Shaping a nanobody against a Spiroplasma HIT protein

A loop glutamate, gripped by both side chain and backbone, marks the site where this nanobody meets its target, a histidine triad (HIT) family protein from an unclassified Spiroplasma. All structures here are computed, so every effect on binding is a prediction, not a measurement.

Target: MNNCIFCKIINREIPAYIIYEDDDVLAFLDIEPISKGHTLIIPKKHYQNLTETSDELIMKMGVINKKIALNILNKLKPQGLNYLINQEAIAGQVIFHYHQHIIPKYDAKNGLTINQNIINNDSYNLETIKKEICIK

Starting nanobody: QVQLQESGGGLVQAGGSLRLSCAASGSIVRYYIMGWYRQAPGKEREFVAGINGEGRTIYADSVKGRFTISRDNDTVYLQMNSLKPEDTAVYYCAATLSELRFLGGSPPYWGQGTQVTVSS

Numbering runs sequentially along each chain, not by an antibody scheme. Substituted residues belong to the binder, their contact partners to the target. Each step modifies the template, the best design so far.

Problem 1. Arg30 in CDR1 has no stable partner, while Leu100 in CDR3 rests against Leu84 and His101 on the target's strands. What do R30S and L100I do?

Solution. The pair is predicted to be harmless, and the template stays. Ser30 grazes Asn3. Ile100 keeps leucine's partners and adds Ile34, suggesting that either hydrophobic shape fits.

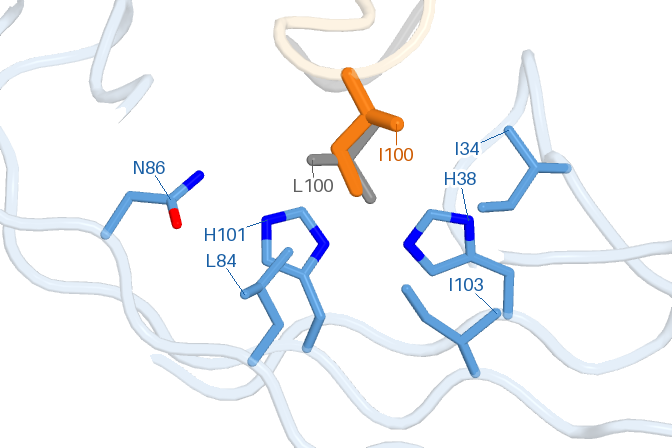
L100I, with the old side chain gray, the new one orange, and target residues including Ile34, Leu84 and His101 blue. Here and below, any dashes link polar atoms that lie close in one sampled model; the text follows the consensus of the predictions, so the two can differ.

Problem 2. Gly53 in CDR2 and Ser98 in CDR3 hydrogen-bond through their backbones to Asn3 and Glu32, respectively. What follows from G53S with S98N?

Solution. The modelled interface improves, and both enter the template. The original bonds persist. Ser53 adds packing and a bond to the Asn3 backbone, while Asn98 bonds to Asp30 and the Glu32 backbone. Nearby, binder Leu100 reaches Ile34, and binder Arg101 also bonds to the Glu32 backbone. Extra polar anchoring probably helps, though this step cannot divide the credit.

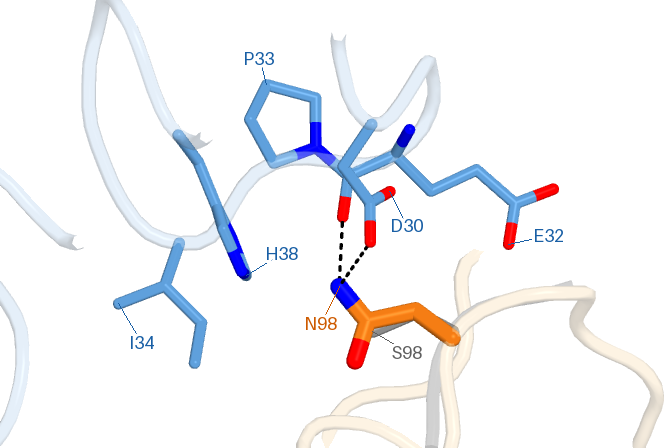
S98N beside target Asp30 and Glu32.

Problem 3. Asn98 now links Asp30 and Glu32. How does the aromatic substitution N98F fare?

Solution. It is predicted to diminish binding greatly and is dropped. Phe98 contacts Phe6, Ile9, Phe28, Asp30, Ile31 and Leu40, but asparagine's side-chain bonds vanish, as do the bonds from binder Glu99 to His101 and binder Arg101 to Glu32. Hydrophobic packing apparently cannot replace this polar network.

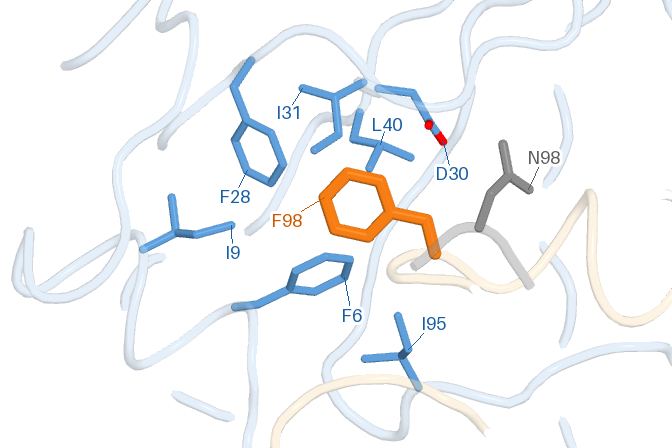
N98F among target Phe6, Ile9, Phe28 and Asp30.

Problem 4. Tyr31 in CDR1 lies against Asn3, Ile5, Lys8 and Ile14, and Asn98 holds Asp30 and Glu32. What about Y31R with N98I?

Solution. By the model, this design is far less likely to bind, so the template stands. No reliable placement emerges from which to read contacts. Losing the aromatic ring, the amide or both could be responsible.

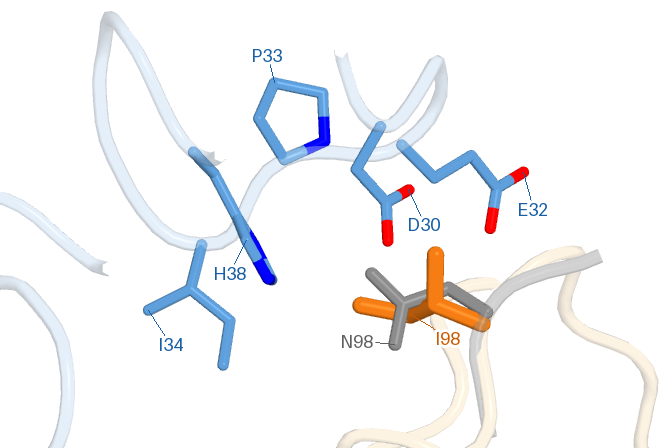
N98I with target Asp30 and Glu32.

Problem 5. Leu100 sits among Ile34, Leu84 and His101. What happens with L100N, similar in size but polar?

Solution. The modelled interface deteriorates sharply, and leucine stays. Asn100 keeps Ile34 and hydrogen-bonds to Asn86 and His101, yet loses packing against Leu84 and His101. The new bonds probably fail to repay the cost of stripping water from an amide in this partly greasy pocket.

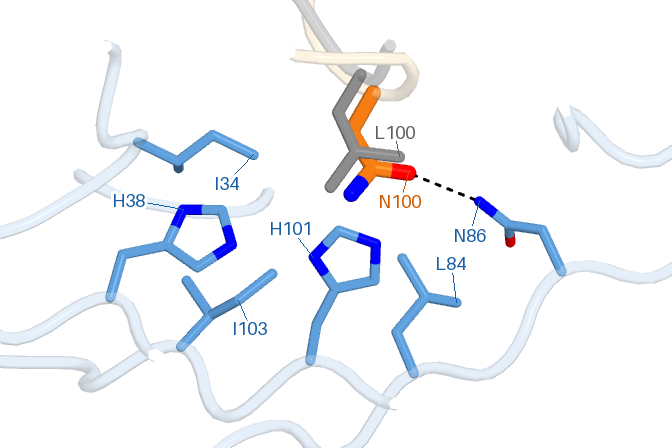
L100N near target Leu84, Asn86 and His101.

Problem 6. Thr96 in CDR3 hydrogen-bonds to Glu32. What does removing its methyl group with T96S do?

Solution. The substitution is predicted to boost binding and joins the template. Ser96 retains the bond. Elsewhere, binder Asn52 gains packing against Val94, while binder Arg101 loses its bond to the Glu32 backbone. A smaller residue may let the loop settle, but the contacts offer no clear explanation.

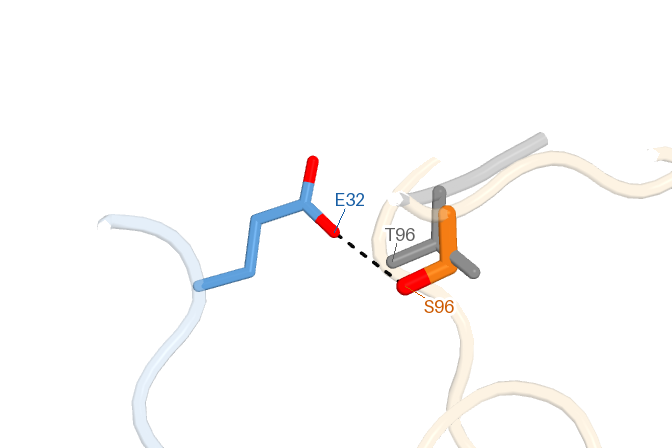
T96S beside target Glu32.

Problem 7. The binder's Arg101 in CDR3 leans on Glu32. How does R101Y compare?

Solution. It is expected to hurt badly and is discarded. The nanobody's position becomes uncertain, leaving no contacts to interpret. A flexible, positive side chain plausibly suits this acidic neighbour better than a rigid ring.

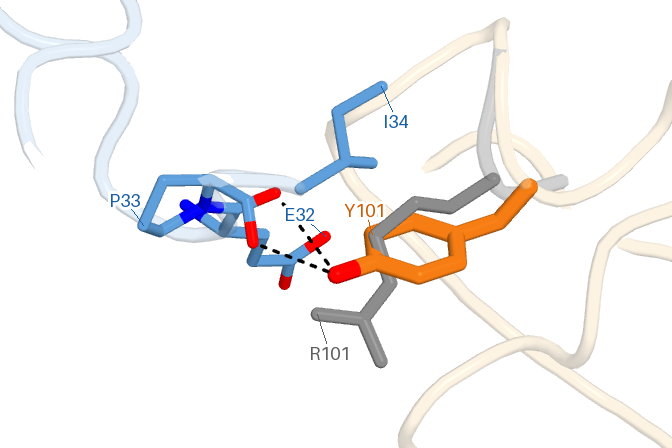
R101Y with target Glu32, Pro33 and Ile34.

Problem 8. Asn98 still engages Asp30 and Glu32. What if N98S restores the original residue?

Solution. The reversal is predicted to be harmful, so asparagine remains. Ser98 keeps only its backbone bond to Glu32, presumably being too short to reach Asp30. This isolates a contribution from Asn98, while that of Ser53 remains unknown.

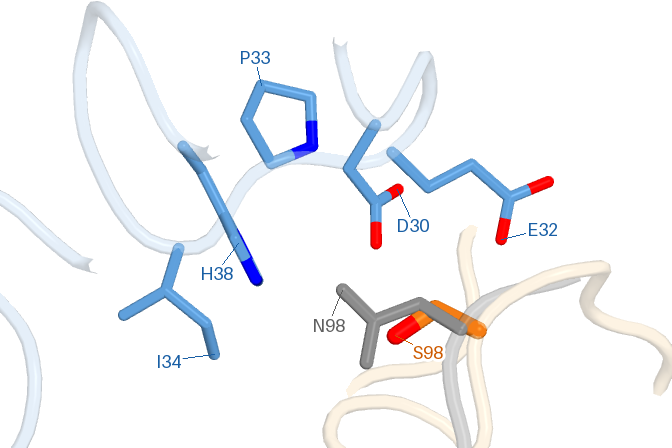
N98S near target Asp30 and Glu32.

Problem 9. Leu100 touches Ile34, Leu84 and His101. What does L100I do alone?

Solution. Predicted binding is about the same, and leucine is retained. Isoleucine meets the same partners, although binder Asn52 loses its Val94 packing. Hydrophobic bulk seems to matter more than where the side chain branches.

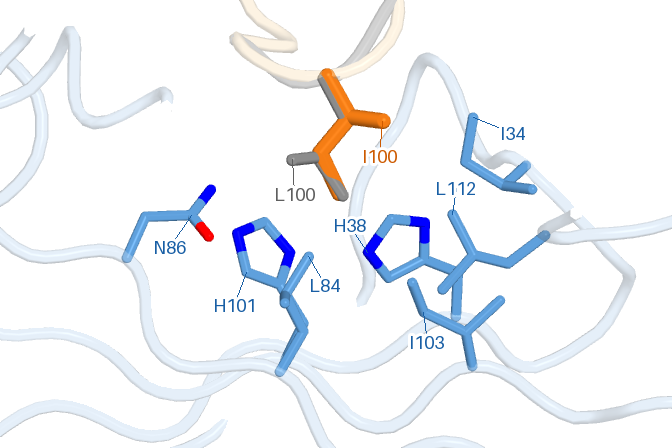
L100I among target Ile34, Leu84 and His101.

Problem 10. The binder's Arg101 lies against Glu32. What comes of R101H?

Solution. The modelled interface deteriorates severely, and arginine stays. The histidine touches Glu32 and Ile34 and bonds to the backbones of Glu32 and Pro33, so contacts alone do not explain the loss. As with tyrosine, a largely neutral ring may lack the needed charge or reach.

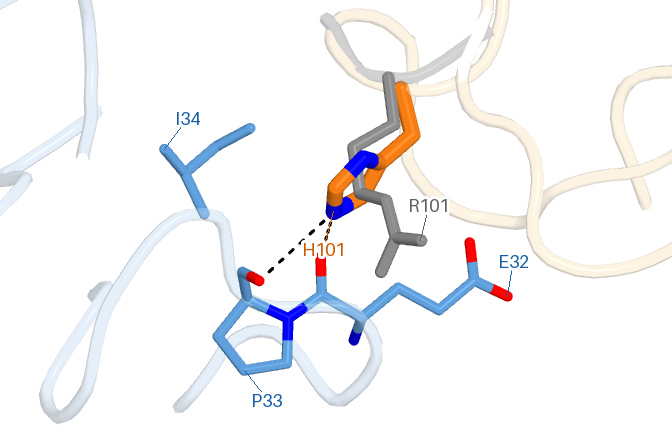
R101H beside target Glu32, Pro33 and Ile34.

Problem 11. Arg30 makes no lasting target contact. What is the effect of R30S alone?

Solution. It is predicted to be harmless but is not adopted. Ser30 only brushes Asn3, and binder Asn52 loses its Val94 packing. Position 30 appears peripheral.

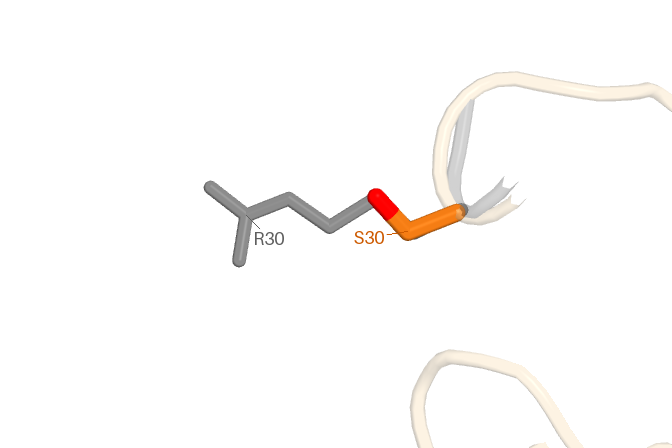
R30S, with no target residue close enough to draw.

Problem 12. Arg56 in CDR2 now forms a salt bridge with Glu88 and rests on Phe96, while Leu100 meets Ile34, Leu84 and His101. How do R56I and L100I fare together?

Solution. The modelled interface holds roughly level, leaving the template unchanged. Both isoleucines preserve the packing. The salt bridge disappears, apparently at little cost.

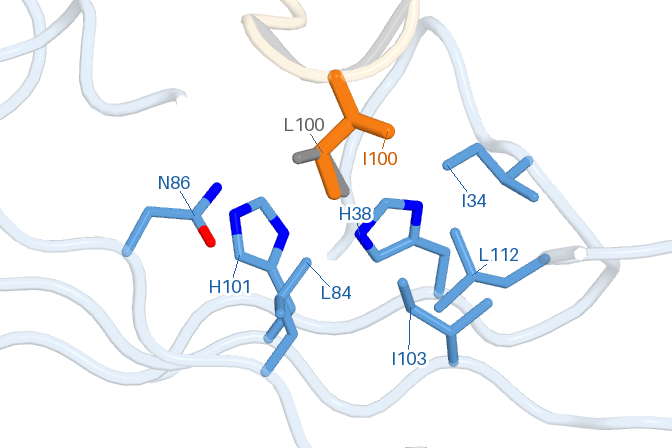
L100I facing target Ile34, Leu84 and His101.

Problem 13. Arg30 lacks a regular partner, whereas Arg56 contacts Glu88 and Phe96. What if R30S and R56I remove both charges?

Solution. The design is about as likely to bind, by the model, and neither substitution is kept. Ser30 finds no stable contact, and Ile56 stays against Phe96. Neither charge seems essential.

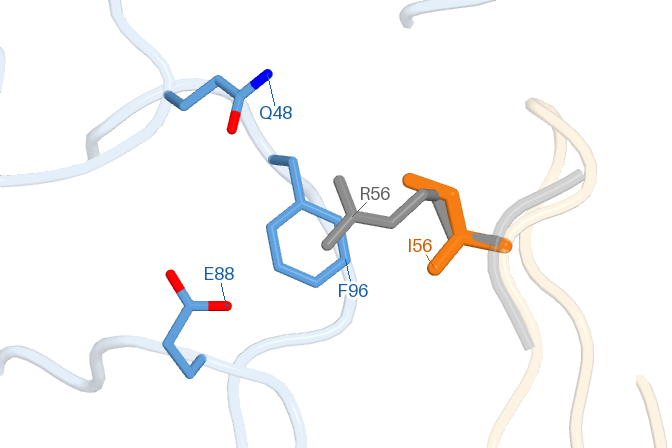
R56I near target Gln48, Glu88 and Phe96.

Problem 14. Val29 in CDR1 has no persistent contact, and Leu100 nestles against Ile34, Leu84 and His101. What do V29I and L100I bring?

Solution. They are expected neither to help nor to hurt, and the template stands. Ile29 remains unengaged and Ile100 keeps the same neighbours, so the target probably sees little difference.

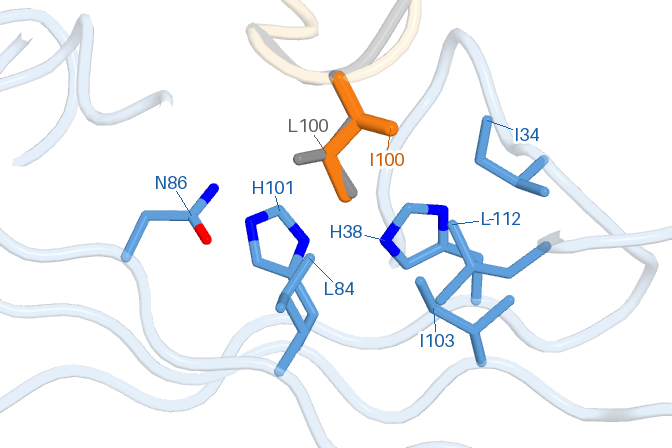
L100I with target Ile34, Leu84 and His101.

Problem 15. Arg56 pairs with Glu88 and touches Phe96. What does R56I do by itself?

Solution. Predicted binding hardly changes, and arginine is retained. Ile56 keeps only Phe96. The salt bridge may contribute little because water competes for both charges.

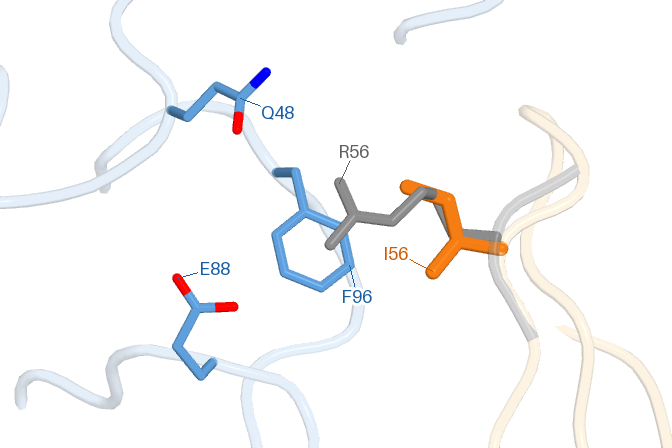
R56I beside target Gln48, Glu88 and Phe96.

The best design carries G53S, T96S and S98N. By the model it is far more likely to bind than the starting nanobody, although confidence in its interface is moderate.

Final nanobody: QVQLQESGGGLVQAGGSLRLSCAASGSIVRYYIMGWYRQAPGKEREFVAGINSEGRTIYADSVKGRFTISRDNDTVYLQMNSLKPEDTAVYYCAASLNELRFLGGSPPYWGQGTQVTVSS

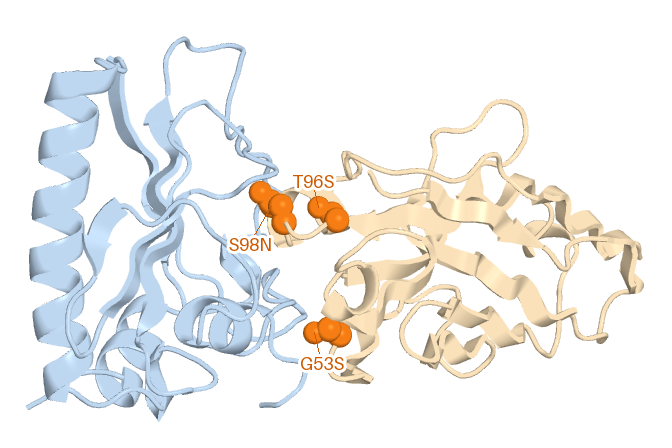
The final complex, with the target pale blue, the binder pale orange and the substituted side chains as orange spheres.

What does this target want? The predictions favor a CDR3 that complements the acidic Asp30 and Glu32 loop, with a small hydroxyl side chain at 96, asparagine at 98 and arginine at 101. They also favor leucine or isoleucine at 100, against target Ile34, Leu84 and His101. Binder Tyr31 and Ser53 engage the target's N-terminal region, and binder Glu99 bonds to target His99 and His101, though none of these binder positions is tested alone. Positions 29, 30 and 56 tolerate the substitutions tried. The predictions argue against hydrophobic residues or serine at 98, a polar amide at 100 and aromatic rings at 101, even where these create new contacts.